# Nanobody variants against a CarD-like protein

The target is a CarD-like protein from Bacillota.

Target sequence: MQTARFFIRAVRKQIKEDIMFQVNESVLYGIQGVCKIVEITKKNFGQTPVEYYVLRPVYDGKDTRVFVPTQNEELTSRMRRVLSPEEAHKIVSRIPREEPIWVEEENERKVRYKEILAGGDCRELIRMIKALYLHSRSLQEKGKKLHLSDEHFLKDAEKALYDEFAHVLKLQRDEVLPFIFEQIQAPEEESKSHV

Starting nanobody, numbered sequentially rather than by an antibody scheme: QVQLQESGGGLVQAGGSLRLSCTTSGFKFPILRLSWFRQAPGEEREFVGAIIVSDDSTYYADSVKGRFTISRDNAKNTFYLQMNSLKTEDTAVYYCAALEYDIEEGVMIQYWGQGTQVTVSS

All structures and binding outcomes here are computational predictions, and none has been measured.

## Design 1: Q110→E

Q110→E, in the binder's CDR3, is predicted to boost binding greatly. The starting nanobody cannot be placed reliably on the target, but now E110 forms a backbone-to-backbone hydrogen bond with target R65 and rests against F67 on the same strand. Glutamine could make that bond too, so the gain may come from bringing a negative charge near the arginine, although no salt bridge appears. This design becomes the current lead.

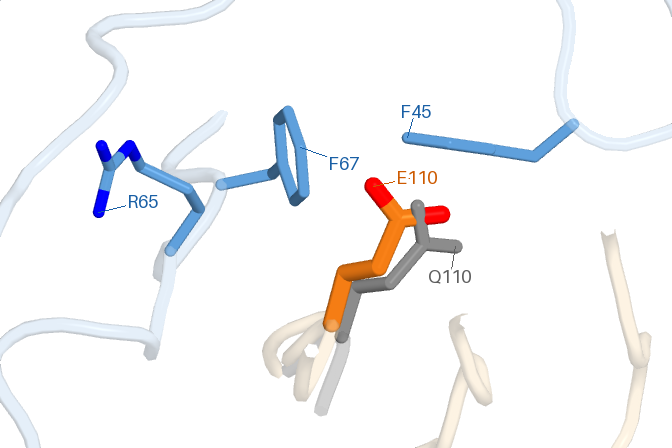
Q110→E, with the old side chain in gray, the new one in orange and target F45, R65 and F67 in blue. Only one of the repeated predictions is pictured each time, with dashes for its possible hydrogen bonds; the text follows the consensus of the predictions, so the two can differ.

## Design 2: L99→F and G106→Y

Together, the CDR3 substitutions L99→F and G106→Y are predicted to be severely damaging. In the current lead, L99 lies against target loop residue F45, and G106 only grazes L75 in a target helix. With both rings added, the model finds no convincing arrangement. Either could crowd the interface, and their effects cannot be separated here.

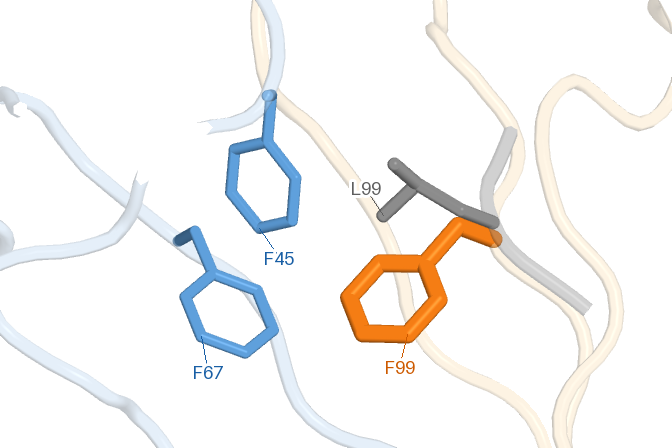
L99→F beside target F45 and F67.

## Design 3: E105→W and G106→V

With E105→W and G106→V in CDR3, the nanobody is predicted to bind far worse. Beforehand, E105 touches target I31 and makes a backbone hydrogen bond to target R78; afterward, the binding mode is uncertain. The bulky indole may not fit, or valine may resist a backbone shape that glycine allows.

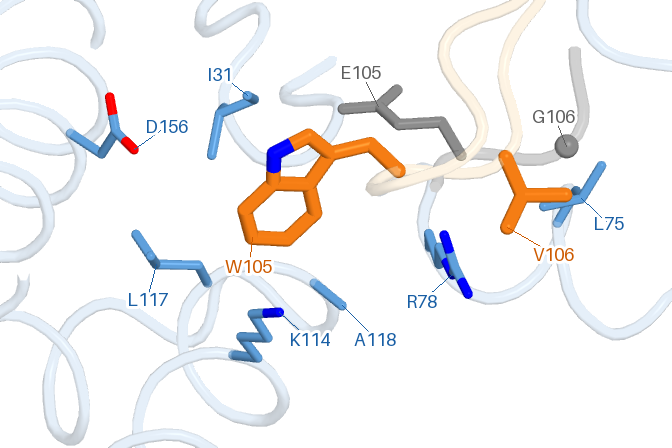
E105→W and G106→V among target residues including I31, L75 and R78.

## Design 4: G106→L

On its own, G106→L is computed to be strongly unfavorable. Glycine's glancing contact with target L75 might look like room for a hydrophobic side chain, yet leucine leaves no well-defined complex. The position probably needs glycine's small size or backbone freedom, which could also account for designs 2 and 3.

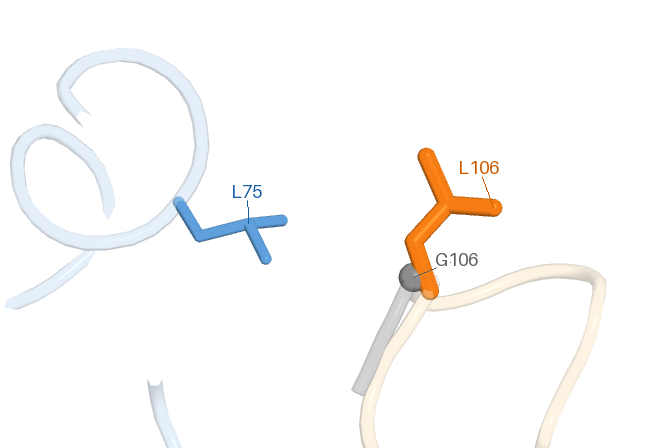
G106→L next to target L75.

## Design 5: V107→A

The CDR3 substitution V107→A is predicted to diminish binding sharply. Valine nestles among target Y29, V66 and L75, a hydrophobic patch where strands meet a helix, whereas the alanine variant has no dependable placement. Removing two methyl groups likely leaves this patch underfilled.

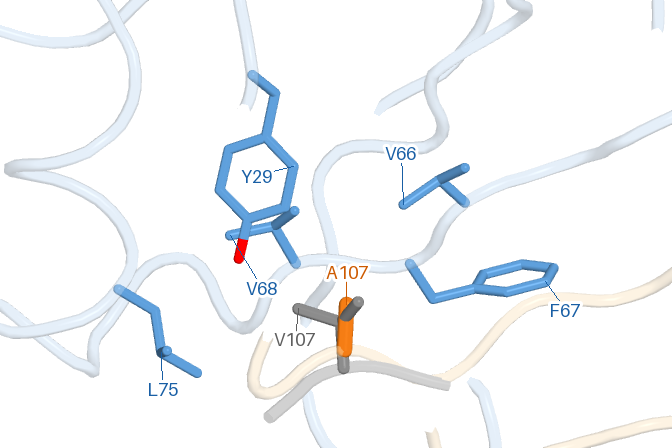
V107→A with target Y29, V66, F67, V68 and L75.

## Design 6: Y111→E

At the end of CDR3, Y111→E is predicted to be tolerated, with little change in binding. Glutamate keeps tyrosine's contact with target T64 and adds a hydrogen bond to it, while binder R45 gains a salt bridge with target D63. The cost of stripping water from these polar groups may cancel their benefit. The current lead keeps Y111.

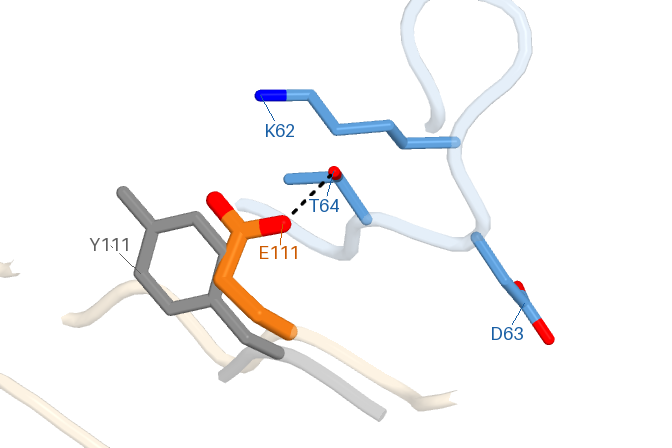
Y111→E near target K62, D63 and T64.

## Design 7: I109→W

I109→W, also in CDR3, is predicted to be highly damaging. Isoleucine sits against target strand residue V66, but with tryptophan the nanobody has no clear seat. The large ring may push neighboring binder residues away from the strand they pair with.

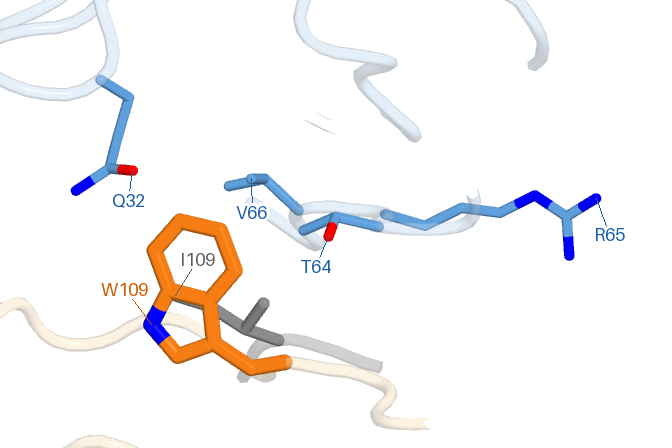
I109→W alongside target Q32, T64, R65 and V66.

## Design 8: V107→M

A design carrying V107→M is predicted to bind much worse. Valine's packing with target Y29, V66 and L75 gives way to an unresolved interface. Since alanine also fares badly, this patch seems to select for shape as well as hydrophobicity, and methionine may be too long and flexible.

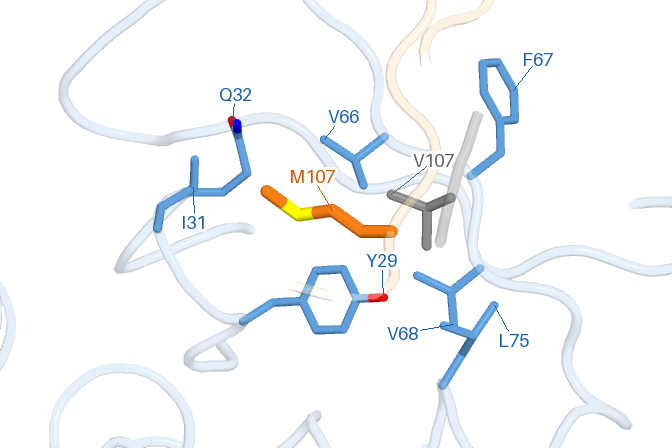
V107→M amid target residues including Y29, V66 and L75.

## Design 9: G106→I and I109→Q

Combining G106→I with I109→Q is computed to be very unfavorable. The original residues skim target L75 and lean on target V66, respectively, and their replacements yield no trustworthy complex. Losing glycine may be enough, as in design 4, so any cost of putting a polar amide against V66 remains unknown.

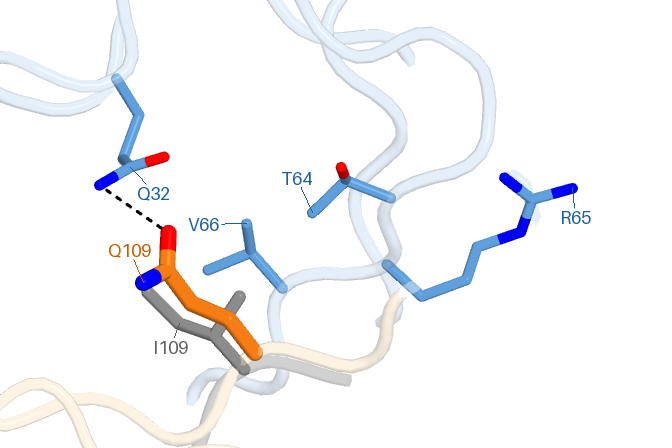
I109→Q with target Q32, T64, R65 and V66.

## Design 10: I109→A

I109→A is predicted to diminish binding greatly. Alanine removes most of the side chain that covers target V66, and the nanobody's position becomes uncertain. Taken with the tryptophan result, this suggests a need for a medium-sized hydrophobic residue.

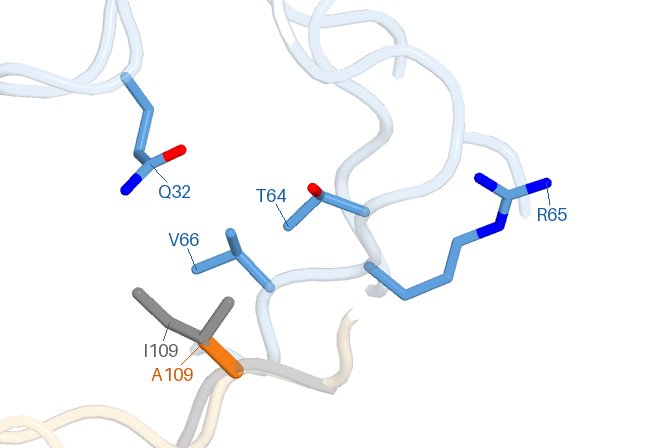
I109→A beside target Q32, T64, R65 and V66.

## Design 11: V107→I

V107→I is computed to be roughly neutral. Isoleucine meets the same target residues as valine: Y29, V66 and L75. Both branch at the β-carbon, unlike alanine and methionine, so bulk close to the backbone appears to suit this patch. V107 stays in the current lead.

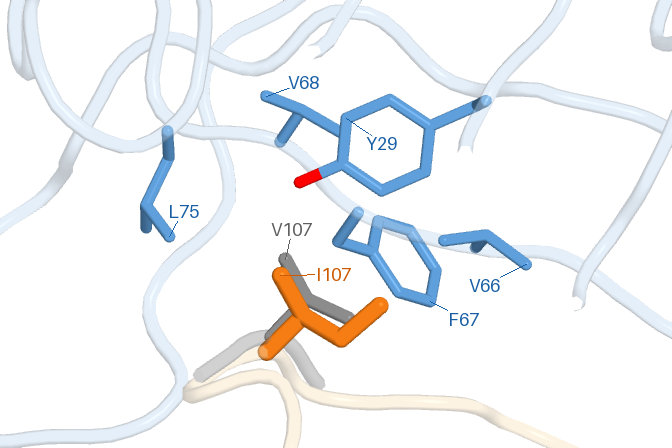
V107→I among target Y29, V66, F67, V68 and L75.

## Design 12: R33→Y

In CDR1, R33→Y is predicted to leave binding about the same. Both side chains lie against target F45. Arginine and tyrosine each offer a flat surface to an aromatic ring, so packing probably matters more than charge here. The substitution is not carried forward.

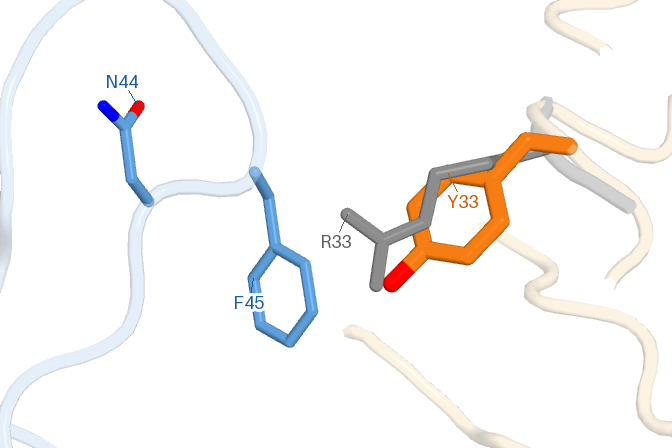
R33→Y next to target N44 and F45.

## Design 13: L34→S and E105→L

Pairing L34→S in CDR1 with E105→L in CDR3 is predicted to be advantageous. Neither leucine nor serine at binder position 34 touches the target consistently. L105 retains the backbone hydrogen bond to target R78 but loses glutamate's contact with target I31. These contacts do not explain the gain, and neither substitution can be credited alone. Both enter the current lead.

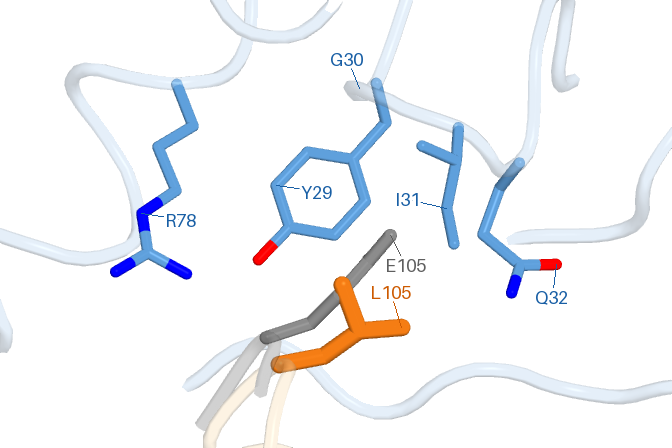
E105→L with target Y29, G30, I31, Q32 and R78.

## Design 14: M108→L

M108→L, in CDR3, is predicted to be tolerated without a clear gain. Like methionine, leucine contacts target F45 and F67 and forms a backbone-to-backbone hydrogen bond with F67. A hydrophobic side chain of similar size apparently does the same job, and the substitution is not adopted.

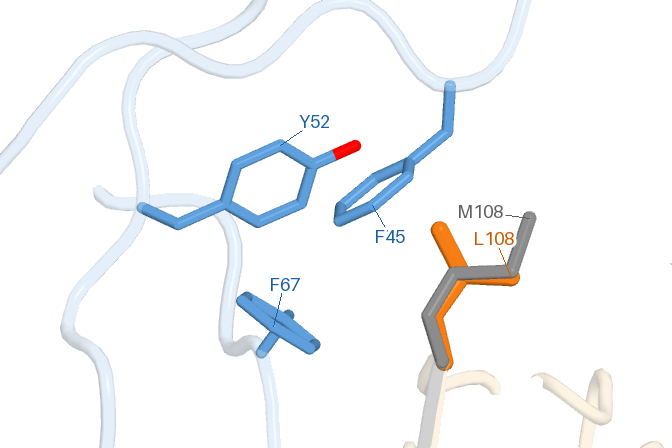
M108→L near target F45, Y52 and F67.

## Design 15: E110→N

With E110→N, the nanobody is predicted to bind far worse. Glutamate pairs with the backbone of target R65 and touches target F67, while asparagine gives no reliable binding geometry. Both neutral amides, glutamine and asparagine, fare poorly here. That supports a role for negative charge, though asparagine's shorter reach may also count.

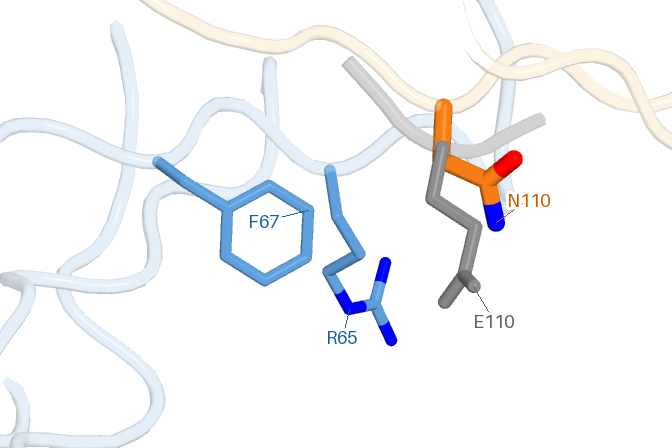
E110→N beside target R65 and F67.

## Design 16: L99→F and M108→V

The combination of L99→F and M108→V is computed to be strongly unfavorable. In the current lead, both CDR3 residues press on target F45, and M108 also engages target F67. After the change, the model cannot settle on a complex. Phenylalanine at 99 may crowd the site, or valine at 108 may fall short of the rings. L99→F also appears in design 2, but neither design isolates it.

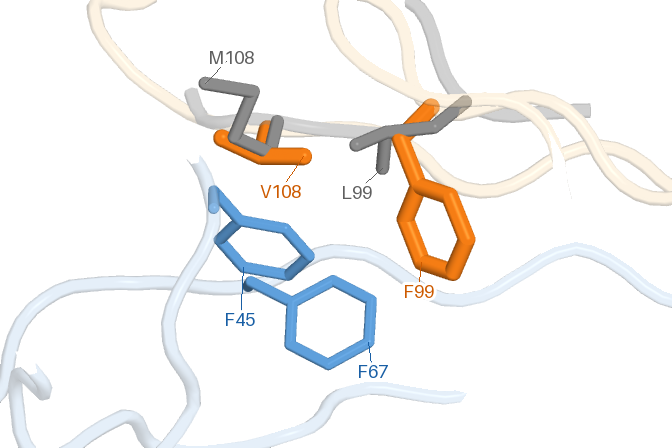
M108→V and L99→F with target F45 and F67.

## Design 17: M108→F

M108→F is predicted to boost binding. Phenylalanine keeps methionine's contacts with target F45 and F67, including the backbone hydrogen bond with F67. Since the partners are unchanged, the benefit may come from a broad, rigid ring fitting these aromatics better than methionine or leucine does. The substitution joins the current lead.

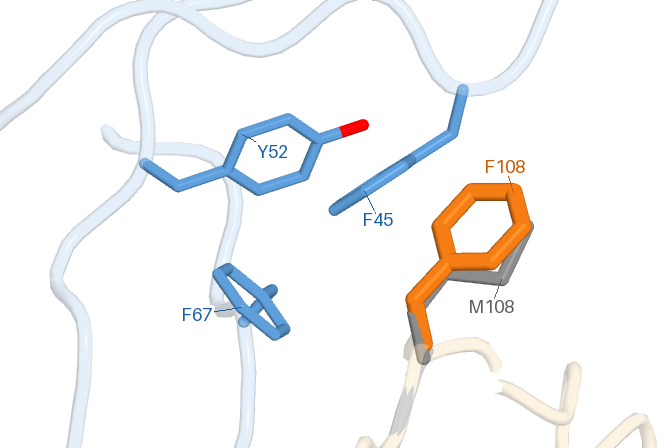
M108→F alongside target F45, Y52 and F67.

## The final design and what the target favors

Design 17 is the best overall. It carries L34→S, E105→L, M108→F and Q110→E and is predicted to bind far better than the start, with moderate confidence in the modelled interface.

Final sequence: QVQLQESGGGLVQAGGSLRLSCTTSGFKFPILRSSWFRQAPGEEREFVGAIIVSDDSTYYADSVKGRFTISRDNAKNTFYLQMNSLKTEDTAVYYCAALEYDIELGVFIEYWGQGTQVTVSS

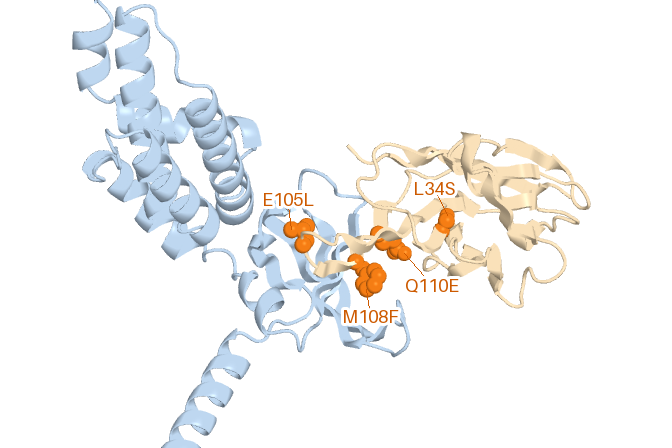
The final complex, with the target in pale blue, the binder in pale orange and side chains that differ from the start as orange spheres.

The predictions favor a binder that runs along target residues 63 to 68, with F108, E110 and framework W112 making backbone-to-backbone hydrogen bonds to target F67, R65 and D63, respectively. At one end, binder L105 makes a backbone hydrogen bond to target R78. At the other, binder Y111 rests on target T64, and framework Q114 hydrogen-bonds to target D63.

Along this stretch, the models prefer valine or isoleucine at 107 against target V66 and L75, isoleucine at 109 against V66, and glutamate at 110 near target R65. Phenylalanine does best of the residues tried at 108, joining binder R33 and L99 around target F45. Binder positions 33 and 111 each accept a chemically different replacement, and S34 and L105 are supported only as a pair.

The predictions argue against adding bulk at G106, placing alanine or methionine at 107, making 109 much smaller or larger, or using a neutral amide at 110. They favor preserving the backbone pairing and matching each hydrophobic side chain to the space the target offers.